Minibinder design against a cupin domain-containing protein

The site on this cupin domain-containing protein from Paracoccaceae posed a problem of mixed chemistry: a binder had to cover strands rich in valine, leucine and isoleucine while accommodating the charged and polar groups around them. All structures and binding outcomes described here were computed, with no measurements behind them.

Target sequence: MNALSQPDSRIELFWFLNNLLAIPVPASSGEDNISVVEQWAPHGDSPPLHIHHSEDEVFVCLKGRLRIHVAGKDIYLEAGGTAIAPKGKPHSFRVESKEGAHFLAITSGKDFEAMVRRVARKATATTLPDPMEPTEEMKAELTRICAEHQIEIVGPPLH

Starting binder, 89 residues: DRLLERVDRFVERVRPEVERLLDRFRERFNARGKKFRVIVLPFRDPDDDDDDFTVVYIVLPKGNGGRPLVIVADRNPDDDEIRIRIRRF

The starting binder laid its own strands across the site. Its F43, V56 and I58 covered target L62, L104 and I106, while its R37 paired with target D32 and its D45 and D47 with target K63. Each trial made swaps in the current lead, initially this design.

Trial 1. Predicted binding after V56I, I58M, R83K and F89Y deteriorated sharply. On the binder's second strand, V56 and I58 had rested against target L104 and I106, and the terminal F89 had covered target V58 and its neighbours. Larger side chains may have crowded this surface, but no reliable pose emerged to show it.

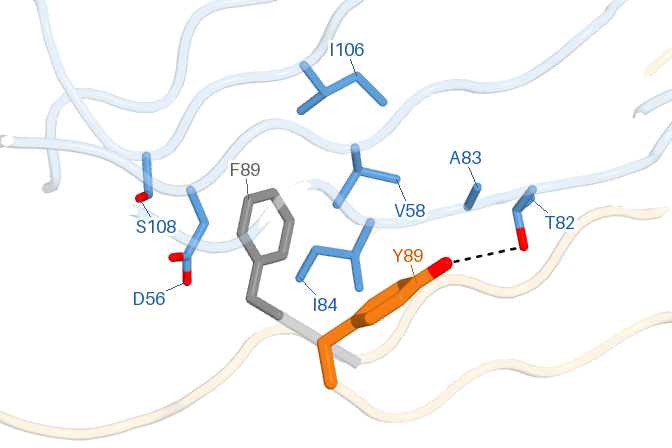
F89Y beside target D56, V58, I106 and S108, with the old side chain gray, the new one orange and target residues blue. In every panel, a dashed line is a polar contact in that particular model; only those that persist from model to model count as bonds in the text.

Trial 2. In the F43L, R44K, P46K and F89I variant, the modelled interaction was weakened. Leucine at first-strand position 43 kept target L62 and L104 but lost E38, and isoleucine at 89 retained only target V58. The binder shifted, and new contacts from its loop residue K46 to target L20, W40 and T126 apparently did not compensate.

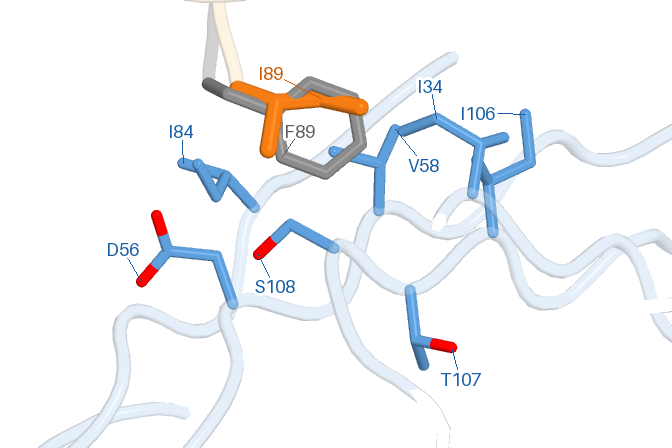
F89I near target D56, V58, I106 and S108.

Trial 3. F29L, T54Q, L60V and R87S rendered the binder stickier toward the target in the prediction. On the second strand, Q54 still met target L62, and V60 still met target D32 and I34. Serine at loop position 87 kept a hydrogen bond to target T82 while giving up arginine's reach to V58 and A83. Helix position 29 stayed off the interface. The contacts did not explain the gain, and all four swaps passed into the current lead.

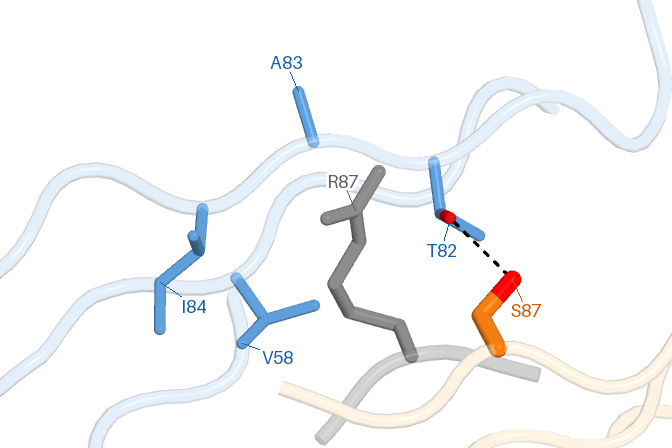
R87S near target V58, T82 and A83.

Trial 4. Computed binding after R44Y, V70I, R75W and D79T remained comparable. Either side chain at third-strand position 70 only grazed target V58, V60, T82 and I106, and the other new residues made no lasting contact. Binder D47 lost its salt bridge to target K63 at no evident net cost. The swaps were not kept.

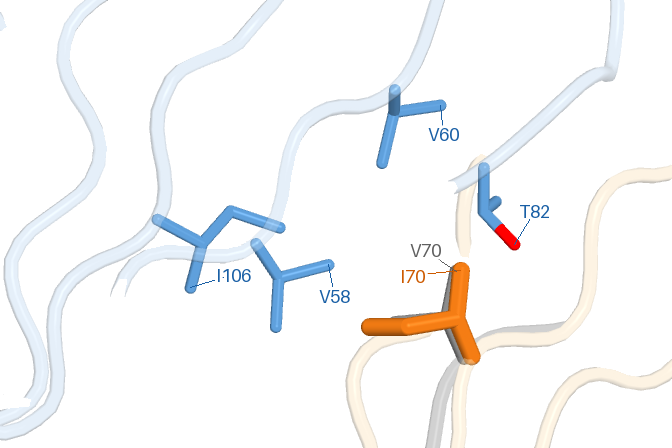
V70I facing target V58, V60, T82 and I106.

Trial 5. In the G63N and R67Y variant, the predicted interaction was preserved. Tyrosine at loop position 67 lay against target D56 and I84 as arginine had, but without the salt bridge to D56, suggesting that this charge pair was dispensable. Binder position 63 remained out of contact, and the current lead stood.

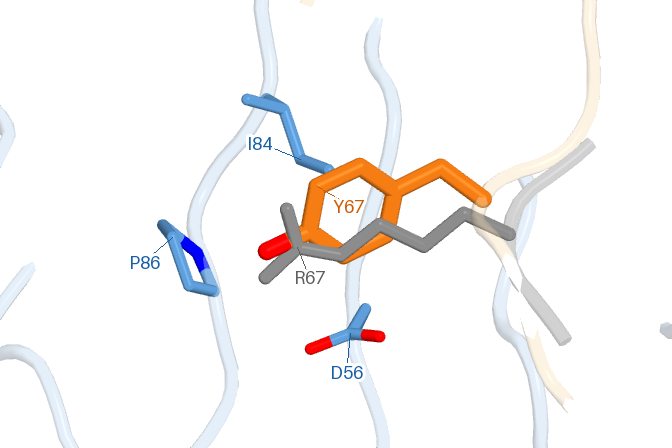
R67Y beside target D56, I84 and P86.

Trial 6. F43N and F89Y left the binder much less sticky in the model, with no dependable placement. F43 had covered target E38, L62 and L104, and F89 target V58, A83 and I84. A small, polar asparagine was probably a poor partner for two leucines, although its effect could not be separated from the tyrosine's.

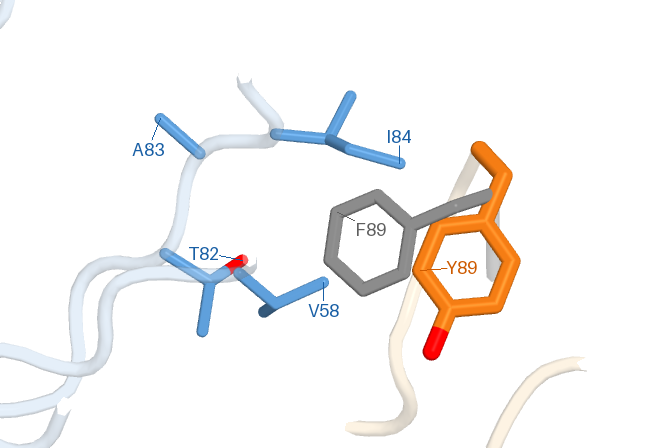
F89Y, overlaid on the earlier design's pose, near target V58, A83 and I84.

Trial 7. Predicted binding after R44Y and F89H improved. At loop position 44, arginine had only brushed target S5, whereas the tyrosine settled against S5 and Q6. Histidine at 89 relinquished target V58, A83 and I84, and binder D47 lost its pairing with target K63. The new packing may have helped, but R44Y had brought neither that contact nor a gain in trial 4, so it could not be credited alone. Both swaps entered the current lead.

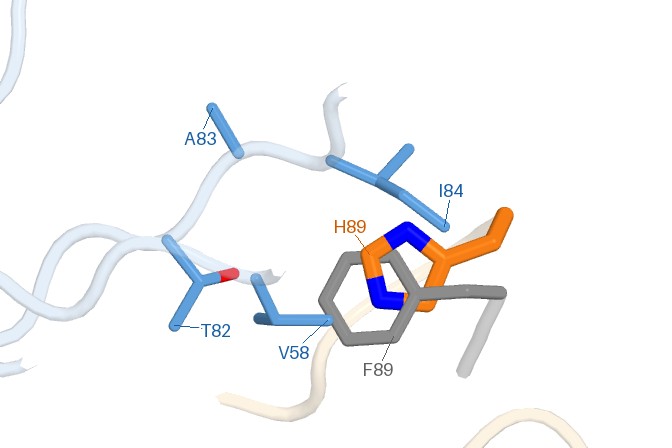
F89H near target V58, A83 and I84.

Trial 8. In the D74I and R83E variant, the computed interaction was essentially unchanged. Third-strand D74 had skimmed target A79, and isoleucine there leaned on target G80, while position 83 made no regular contact with either charge. The added packing brought no clear benefit, and neither swap was retained.

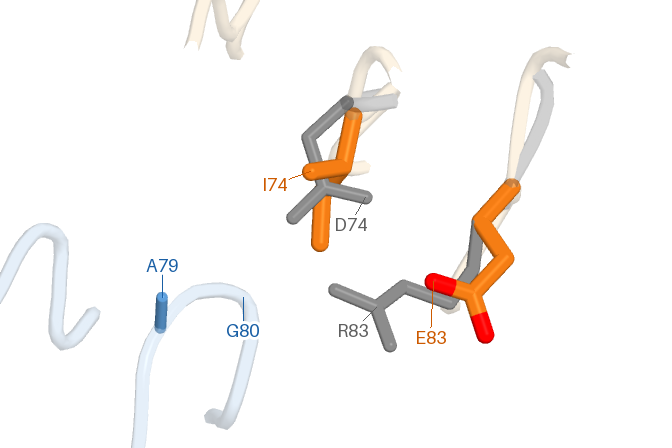
D74I and R83E with target A79 and G80.

Trial 9. F43Y, Y44F, P68Q and V70A were predicted to make the binder far less sticky. Binder F43 had contacted target Q6, E38, L62 and L104, Y44 target S5 and Q6, and loop residue P68 target I34. Burying a hydroxyl near the leucines, loosening the proline loop or leaving a gap at 70 could each have hurt, but the pose was too uncertain to tell.

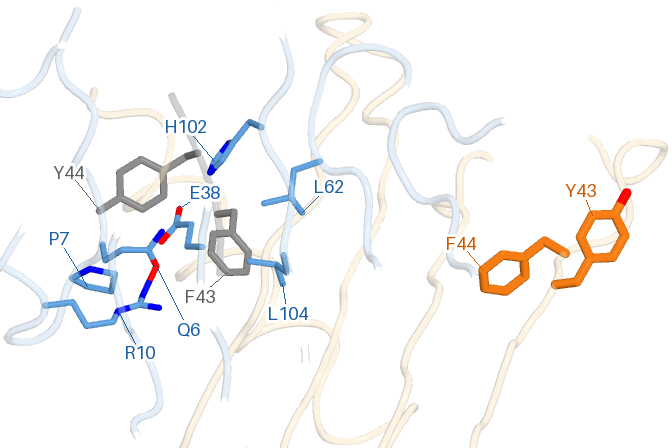
F43Y and Y44F, overlaid on the earlier design's pose, near target Q6, E38, L62 and L104.

Trial 10. Modelled binding after L41K, Y44I, V56L and V70A deteriorated greatly, leaving no trustworthy pose. Strand residues L41 and V56 had sat on target V25 and L104, respectively. Lysine plausibly brought an unpaired charge to a nonpolar patch. Enlarging V56 and shrinking V70 had now each accompanied two large losses, though never in isolation.

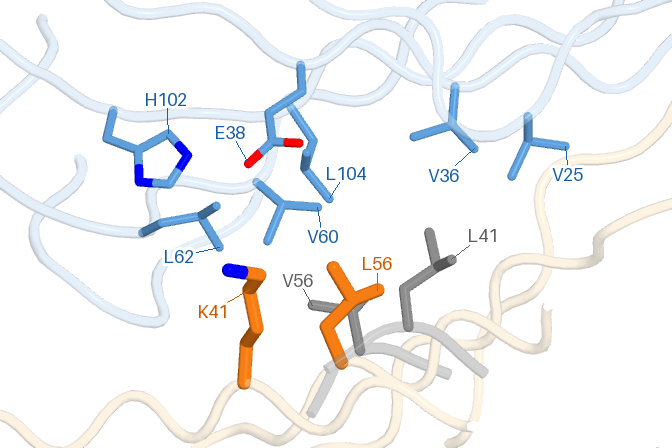
V56L and L41K near target V25, V36 and L104.

Trial 11. In the Y44R, P46F, V60P and H89F variant, the predicted interaction was severely weakened, and the binder could not be placed reliably. Two swaps undid trial 7, and binder P46 had only grazed target L4. Binder V60 had contacted target D32 and I34, and proline, which lacks a backbone NH, may have disrupted the strand there.

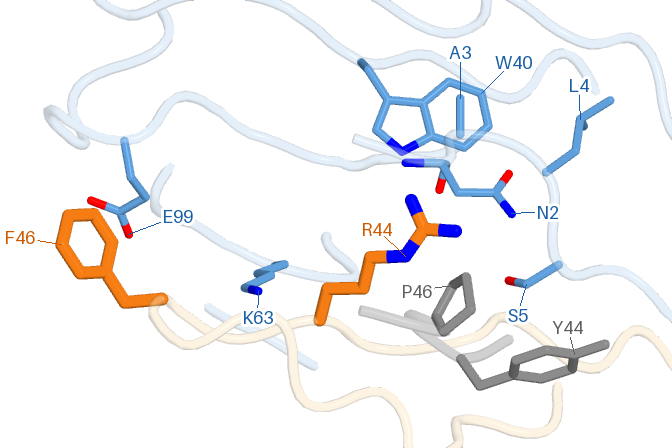
Y44R and P46F, overlaid on the earlier design's pose, near target L4, S5 and W40.

Trial 12. P77A and R85L rendered the binder less sticky in the calculation. Leucine at fourth-strand position 85 still touched target G80 but could not replace arginine's hydrogen bond to the target A79 backbone. Binder D45 also lost its salt bridge to target K63. These polar losses offered a likely explanation, although P77A, away from the target, might have loosened its loop.

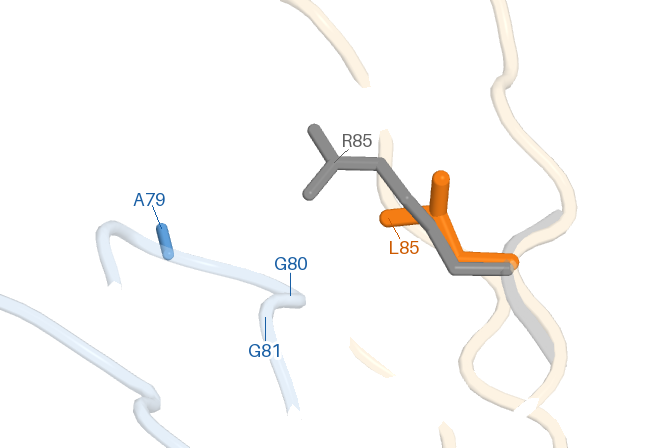
R85L beside target A79, G80 and G81.

Trial 13. Expected binding after R9D, F25Y, D74I and P77A fell steeply, with no convincing pose. Of these binder residues, only D74 had even brushed the target, at A79, and D74I had been tolerated in trial 8. Contacts did not account for the loss; the helix swaps at 9 and 25 or removal of the loop proline may have disturbed the fold.

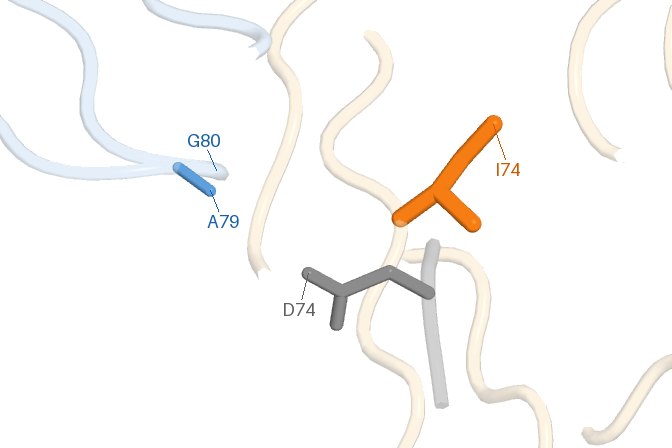
D74I, overlaid on the earlier design's pose, near target A79 and G80.

Trial 14. In the L4A, L41V, D47E and Q54H variant, the modelled interaction was preserved. Binder H54 added a hydrogen bond to the target L62 backbone, while the shorter V41 scarcely reached target V25. The pose shifted, bringing binder I39 and I58 onto target I34 and taking binder V56 off target L104. Gains and losses seemed to cancel, and the current lead was retained.

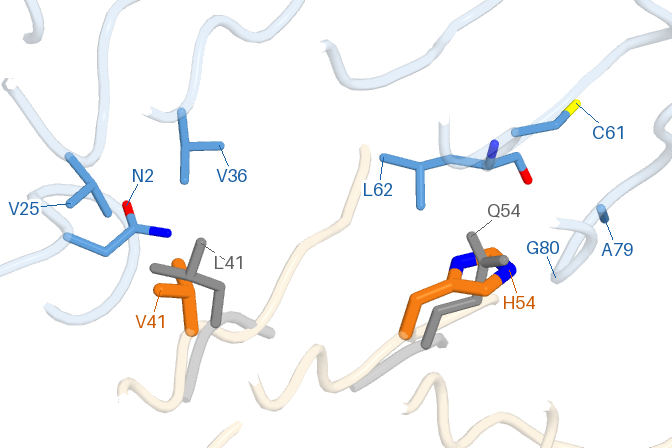
Q54H and L41V near target V25, V36 and L62.

Trial 15. I39F, L41V, Y44F and G66I made the binder much less sticky in the prediction. On the first strand, F39 kept target V25 and added I34, but V41 only skimmed target P24 and V25. Binder F44 lost target S5 and Q6, binder P68 lost target I34, and loop residue I66 found no partner. The bulky ring at 39 may have driven the accompanying shift in pose.

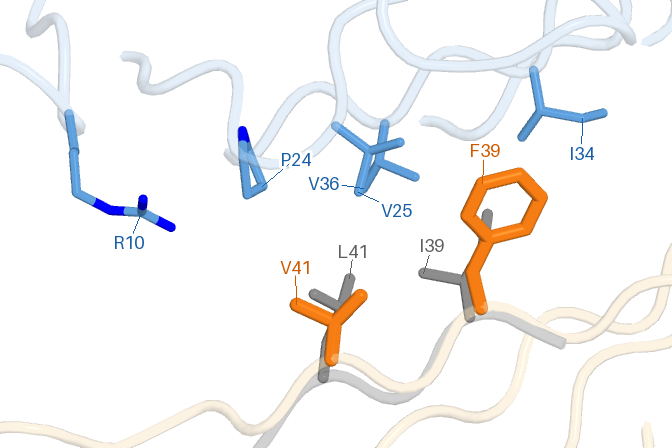
I39F and L41V near target P24, V25 and I34.

The best design overall came from trial 7. It carried F29L, R44Y, T54Q, L60V, R87S and F89H, had a confidently modelled interface, and was predicted to bind better than the start.

Final sequence: DRLLERVDRFVERVRPEVERLLDRFRERLNARGKKFRVIVLPFYDPDDDDDDFQVVYIVVPKGNGGRPLVIVADRNPDDDEIRIRISRH

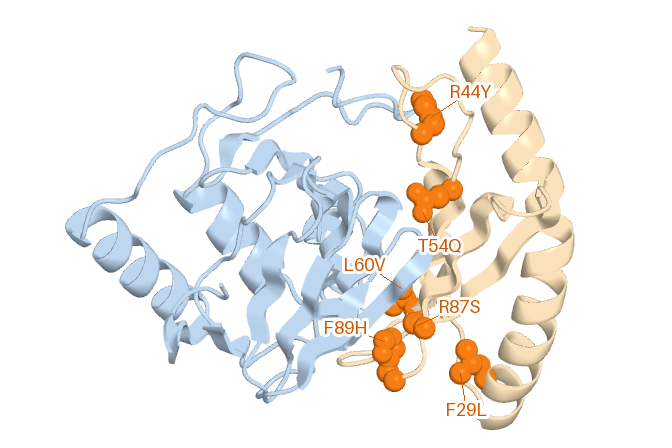
The whole final complex, with the target pale blue, the binder pale orange and side chains that differ from the start as orange spheres.

The predictions favored a nonpolar strand face on the binder: phenylalanine at 43 over target L62 and L104, and moderately sized aliphatic residues at 39, 41, 56, 58 and 60 against target V25, L104, I106 and I34. Around it they favored polar partners, with binder R37 at target D32, D45 at target K63, R85 at the target A79 backbone and Y44 along target S5 and Q6. Position 67 tolerated losing its charge, and 87 and 89 accepted serine and histidine. Because swaps always came in groups, the things to avoid remained inferences: replacing F43, enlarging residue 39 or 56, charging 41, shrinking V70, putting proline at 60 or tyrosine at 89, and giving up P77 or the hydrogen bond from R85.